# Tuning a minibinder against a bacterial monooxygenase

The binder covers an exposed strand of its target, a bacterial monooxygenase, together with parts of the helices nearby. The strand offers backbone groups for hydrogen bonding, while a proline and a leucine in one helix present a small nonpolar patch.

Target sequence: MSAEQGTYDWVGIVMAKSAEGDSVARVLGRREDVEVIEQPSFWEIKARDRLVIDFDDVSEELGFEVDGYAIQHEMSTHYGRLVATDDALMLFSDPLEAMEHLSR

Starting minibinder, 83 residues: GEFELDIEILKKKNGYYFVRITLSYEDENGLFNQSNTVIPAKDLKKIEKLKEELKKYIEENYGENIEKLTPLEFQNKAEELLQ

At the outset, the binder's third strand pairs through Q34 and N36 with the backbone of target S76, H78 and G80. Binder Y16, F18, V38 and P40 cover the patch at target P95 and L96, and the binder's second helix meets target Q72, H78, R81 and L82.

All structures and binding effects here are predictions, so experiments might show something different. Each variant is compared with the parent, the best design so far. Target residues are labelled as such, and all others belong to the binder.

## 1. N33H

N33, in the third strand, rests against target S76. With N33H, the binder likely ranks above the parent in predicted binding. Histidine touches the same serine, and its broader ring may cover it more fully. This variant becomes the parent.

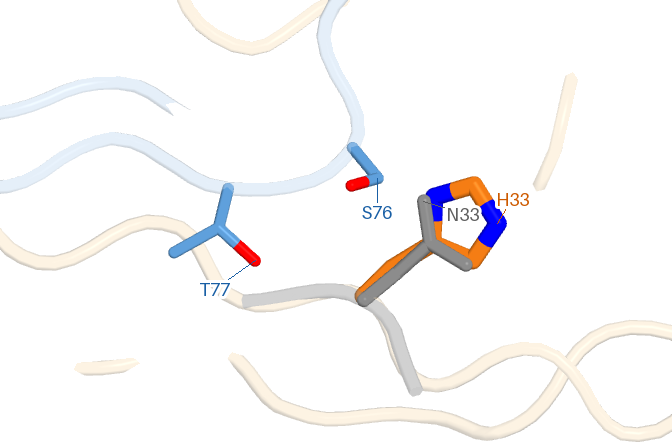
N33H beside target S76 and T77, with the old side chain gray, the new one orange and target residues blue. Only one of the repeated predictions is pictured each time, with dashes for its possible hydrogen bonds; some don't hold up in repeat predictions, and the text doesn't count them.

## 2. F32P, N36E, E67K and E79D

F32 grazes target S76 and T77, while N36 pairs with target H78 and G80 and lies against target Y79. Loop residue E67 has no lasting contact, and E79 in the second helix forms a salt bridge with target R81.

Modelled binding strength for this variant seems higher than for the parent. P32 grazes target S76, K67 stays clear and the shorter D79 keeps the salt bridge. E36 retains its contacts and adds a backbone hydrogen bond to target H78. That bond may help, though no mutation can be credited separately. All four carry forward.

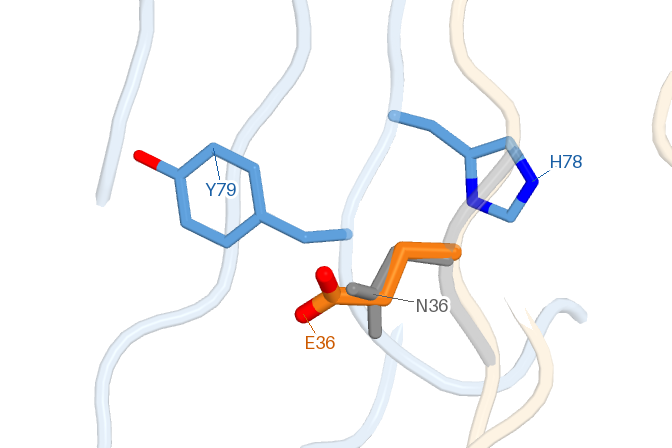
N36E with target H78 and Y79.

## 3. F18K, I39D, T70Q and Q75E

F18 covers target P95 and L96, I39 brushes target R81 and P95, and loop residue T70 touches target Y69. Q75 lies against target R81 and L82, hydrogen bonding to the latter's backbone.

The predicted change in binding is a large decrease, and the parent stays. No reliable bound structure emerges. Possible causes include placing a charge on the nonpolar patch and replacing the Q75 amide with a carboxylate, which cannot donate a hydrogen bond.

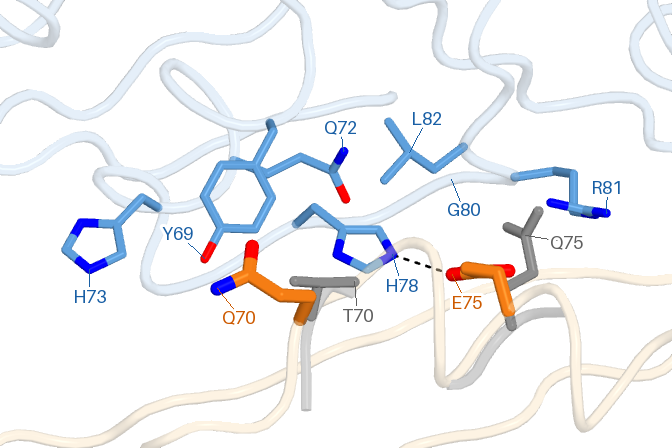
Q75E and T70Q among target Y69, Q72, H78, R81 and L82.

## 4. Y16Q, F18M, E36I and Q75N

Y16 and F18, in the second strand, cover the nonpolar patch. E36 pairs with the target strand, and Q75 meets target R81 and L82. With these mutations, the binder is expected to rank alongside the parent, which is kept.

Q16 only grazes target L96, and M18 touches it but leaves target P95. I36 preserves the strand pairing. N75 keeps the bond to target L82 and adds one to target H78, while L72 gains contact with target V83 and A84. Gains and losses may cancel.

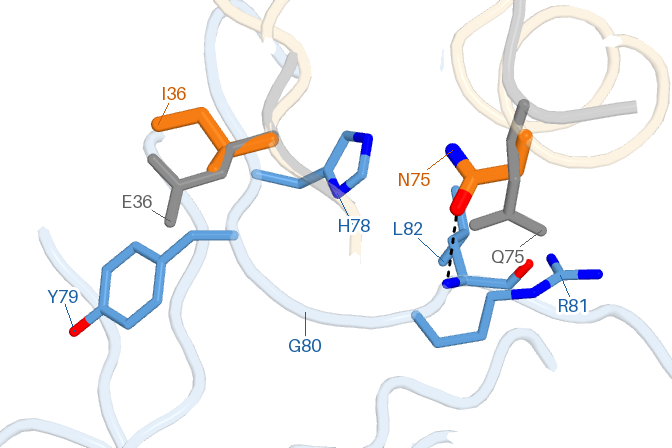
E36I and Q75N along target H78 through L82.

## 5. H33G

H33 sits against target S76. Computed binding strength for the H33G variant seems lower than for the parent. Glycine only skims target S76 and T77, although T70 gains contact with target Q72. Together with N33H, this suggests that side-chain coverage of the serine matters, and glycine may also loosen the strand. H33 stays.

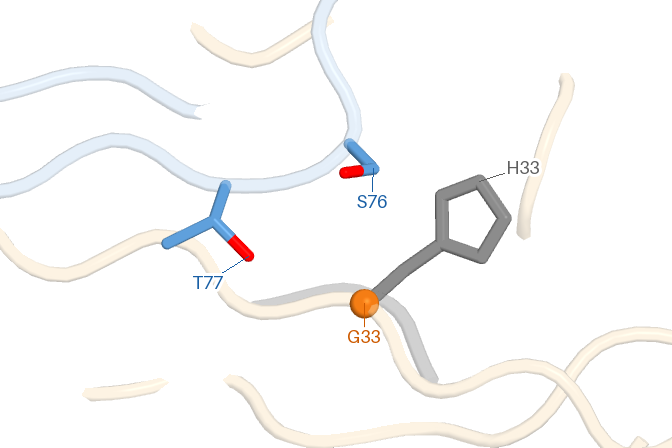
H33G next to target S76 and T77.

## 6. Q34R

Q34 makes backbone hydrogen bonds with target S76 and H78. Essentially no change in binding is predicted for Q34R, so the parent stands. Arginine keeps those bonds and adds contact with target T77, while E36 loses its extra bond to target H78. Pairing through the backbone probably explains why a different side chain is tolerated.

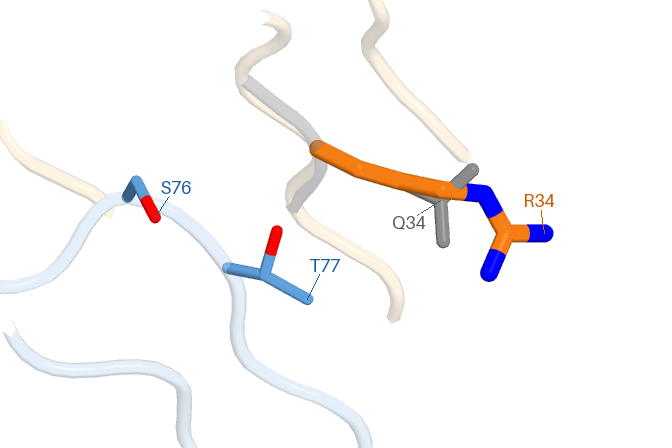
Q34R with target S76 and T77.

## 7. I7V, F18L, L31I and Q34R

I7 in the first strand and L31 in the third make no steady target contact. F18 covers target P95 and L96, and Q34 pairs with the target strand. With these mutations, the binder is predicted to rank above the parent, and all four are adopted.

V7 remains clear of the target, I31 grazes target S76 and R34 again touches target T77. L18 keeps contact only with target P95. K13 and N14 now reach target L96, and K13 forms a salt bridge with target D94. The smaller leucine may let this region settle closer, but that is not tested separately. Q34R alone appears neutral, so the gain probably involves the other mutations.

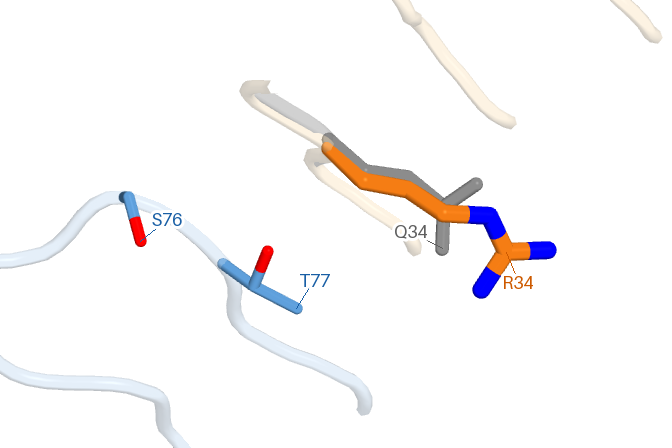
Q34R near target S76 and T77.

## 8. D79F

D79 forms a salt bridge with target R81. Predicted binding strength for the D79F variant is far lower than for the parent, which is retained.

Phenylalanine touches target M99, S35 gains packing against target H78, and T37 bonds to the backbone of target G80. However, the salt bridge disappears, as do the contacts of K13 and N14. The new packing apparently cannot replace these interactions.

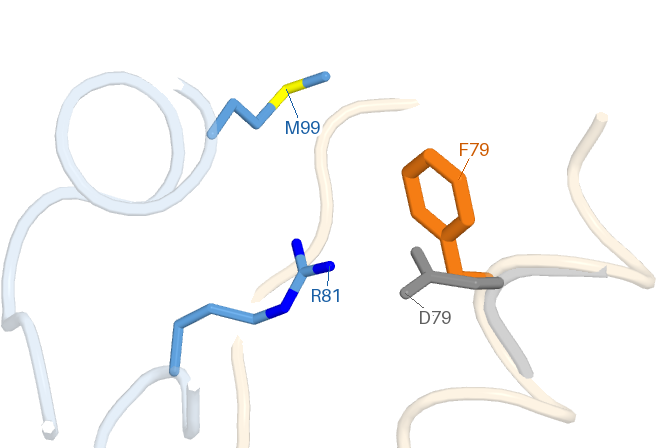
D79F with target R81 and M99.

## 9. R34Y, S35G, L72M and D79P

R34 pairs with the target strand, and S35 hydrogen bonds to target H78. In the second helix, L72 makes a backbone hydrogen bond to target Q72 and rests on target L82, while D79 pairs with target R81.

The computed change in binding is a steep drop, and the parent stays. There is no dependable bound model to inspect. Proline removes the negative charge and may distort the helix, while glycine removes the serine hydroxyl and may destabilize the strand.

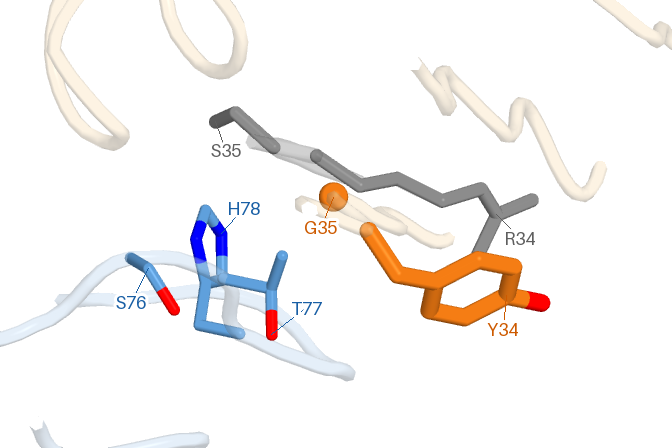
R34Y and S35G along target S76, T77 and H78.

## 10. E36R, V38S, I39V and P40V

Along the third strand, E36 pairs with target H78 and G80, V38 touches target P95, I39 brushes target R81 and P95, and P40 covers target P95 and L96. With these mutations, the binder is expected to rank far below the parent, so none is kept.

R36 and V39 make the same contacts as before. S38 still touches target P95 and adds a backbone bond to target R81, but V40 retains only target L96. N14 loses its contact and S35 its hydrogen bond. Poorer nonpolar coverage may contribute, as may a positive charge near target R81.

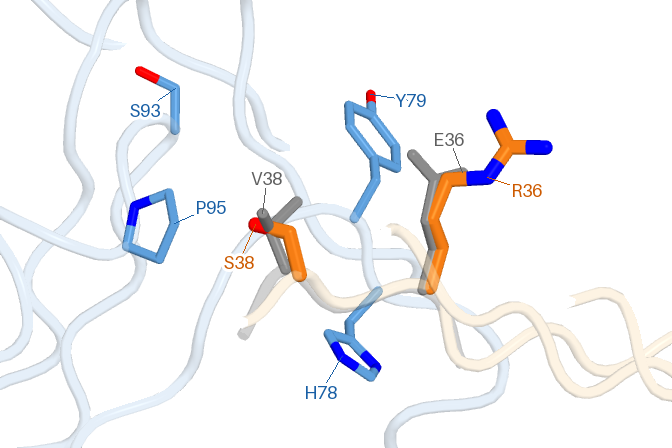
E36R and V38S with target H78, Y79, S93 and P95.

## 11. N14V

N14, in the loop between the first two strands, touches target L96. The modelled effect of N14V is a decrease in binding, so N14 stays.

Valine makes no lasting contact. K13 and Y16 also leave target L96, and the salt bridge to target D94 is lost. Asparagine adopts turn conformations that branched valine disfavors, so it may shape the loop for its neighbors.

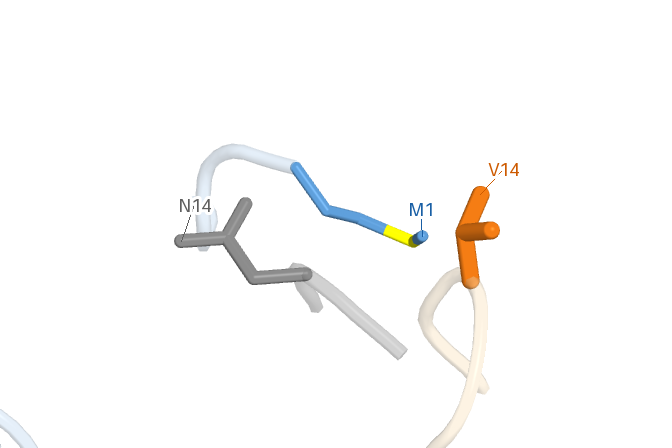
N14V with target M1, the old binder overlaid on the new pose.

## 12. R34L, E36M, T37N and P71V

R34 and E36 pair with the target strand, which T37 only grazes. P71 lies against target Q72 and H78. Binding strength for this variant is computed to be much lower than for the parent, which stands.

Strand pairing survives, and N37 packs against target H78 and R81. V71 exchanges target Q72 for target L82, and L72 loses its backbone bond to target Q72. Proline may position the start of the helix, although removing two charged strand residues could also matter.

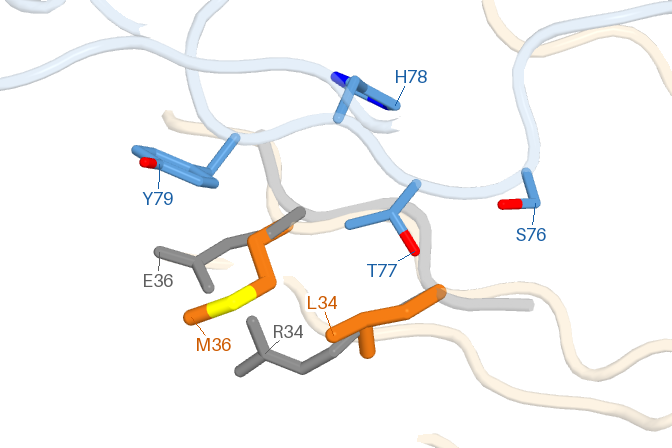
R34L and E36M along target S76 through Y79.

## 13. Y16P

Y16 rests on target L96. With Y16P, the binder likely falls below the parent in predicted binding, so tyrosine stays. Proline makes no steady contact, and K13 and N14 lose theirs too. Lacking both the aromatic ring and a backbone NH, it probably disturbs the second strand and adjoining loop.

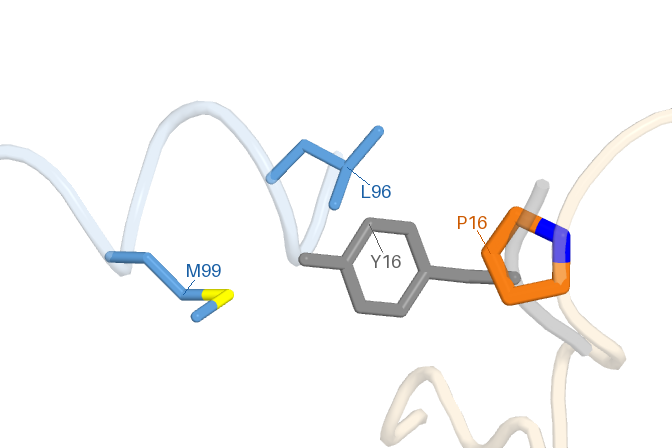
Y16P with target L96 and M99.

## 14. Y16M, L18P, L72F and D79W

Y16 and L18 touch target L96 and P95 respectively. L72 meets target Q72 and L82, and D79 pairs with target R81. Expected binding strength for this variant is far below that of the parent, which is kept.

The binder cannot be placed with confidence, so contacts offer no explanation. A proline within a strand, bulkier helix residues and removal of the acidic partner for target R81 are all plausible costs.

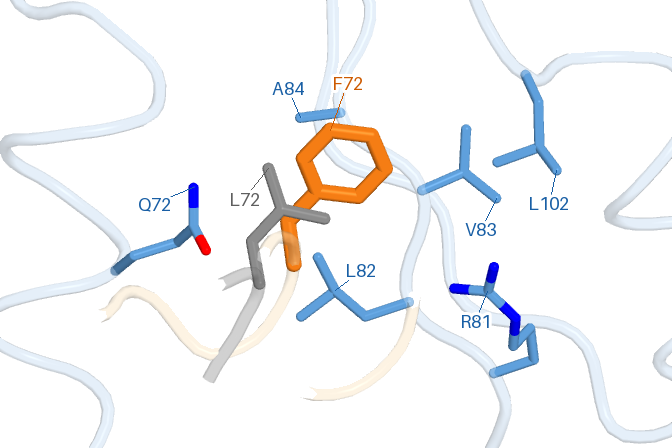
L72F among target Q72, R81, L82, V83, A84 and L102.

## 15. L72D

L72 packs against target L82 and makes a backbone bond to target Q72. The prediction for L72D is a large loss of binding, so leucine stays.

Aspartate keeps both contacts and also touches target A84. S35, T37 and P40 gain contacts, while R34 leaves target T77. The likely cost is stripping water from a carboxylate beside nonpolar side chains, a reminder that touching residues must also suit each other chemically.

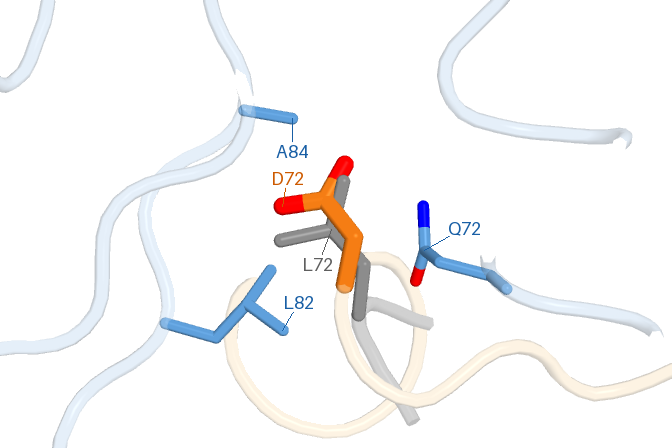
L72D with target Q72, L82 and A84.

## 16. K12E, E36S, I39A and L72V

K12, in the first strand, has no steady target contact. E36 pairs with the target strand, I39 brushes target R81 and P95, and L72 meets target Q72 and L82. With these mutations, the binder is predicted to rank far below the parent, and none carries forward.

The mutated positions largely keep their contacts, with V72 also packing against target Q72, and V38 gains a backbone bond to target R81. K13 and N14, however, lose hold of the target. The neighboring charge reversal or the smaller residue at 39 may shift that region, but the effects cannot be separated.

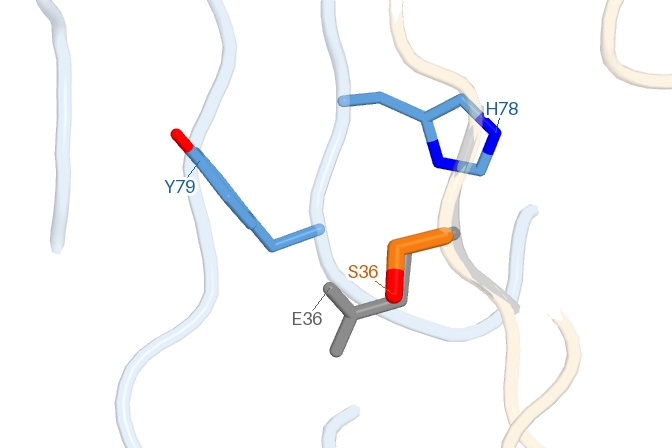
E36S with target H78 and Y79.

## The resulting design and what the target wants

Variant 7 is the best overall, with predicted binding far better than that of the starting design. It carries I7V, F18L, L31I, F32P, N33H, Q34R, N36E, E67K and E79D.

Final sequence: GEFELDVEILKKKNGYYLVRITLSYEDENGIPHRSETVIPAKDLKKIEKLKEELKKYIEENYGENIKKLTPLEFQNKADELLQ

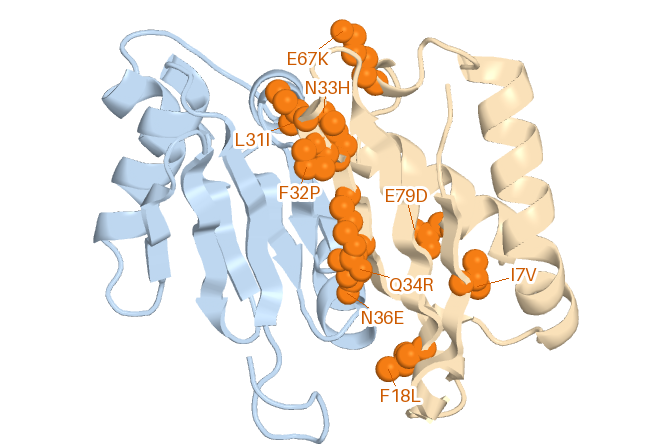
The final complex, with the target pale blue, the binder pale orange and side chains that differ from the start as orange spheres.

The predictions favor a binder strand that pairs through positions 34 and 36 with target S76, H78 and G80, accompanied by S35 bonding to target H78. Glutamine and arginine both suit position 34, while histidine is preferred to asparagine or glycine at 33. Pairing alone seems insufficient, since several variants with much weaker predicted binding retain it.

Around target P95 and L96, the favored design supplies nonpolar surface from Y16, L18, V38 and P40. It also keeps N14, which appears to help K13 reach target D94. In the second helix, the predictions favor an acidic residue at 79 facing target R81 and leucine at 72 against target L82, along with P71 and an amide at 75, although those last two are never tested alone.

The single mutations argue against an acid at 72, phenylalanine at 79, glycine at 33, valine at 14 and proline at 16. The combined ones suggest, less firmly, keeping charges off the nonpolar patch and preserving the shape of the helix.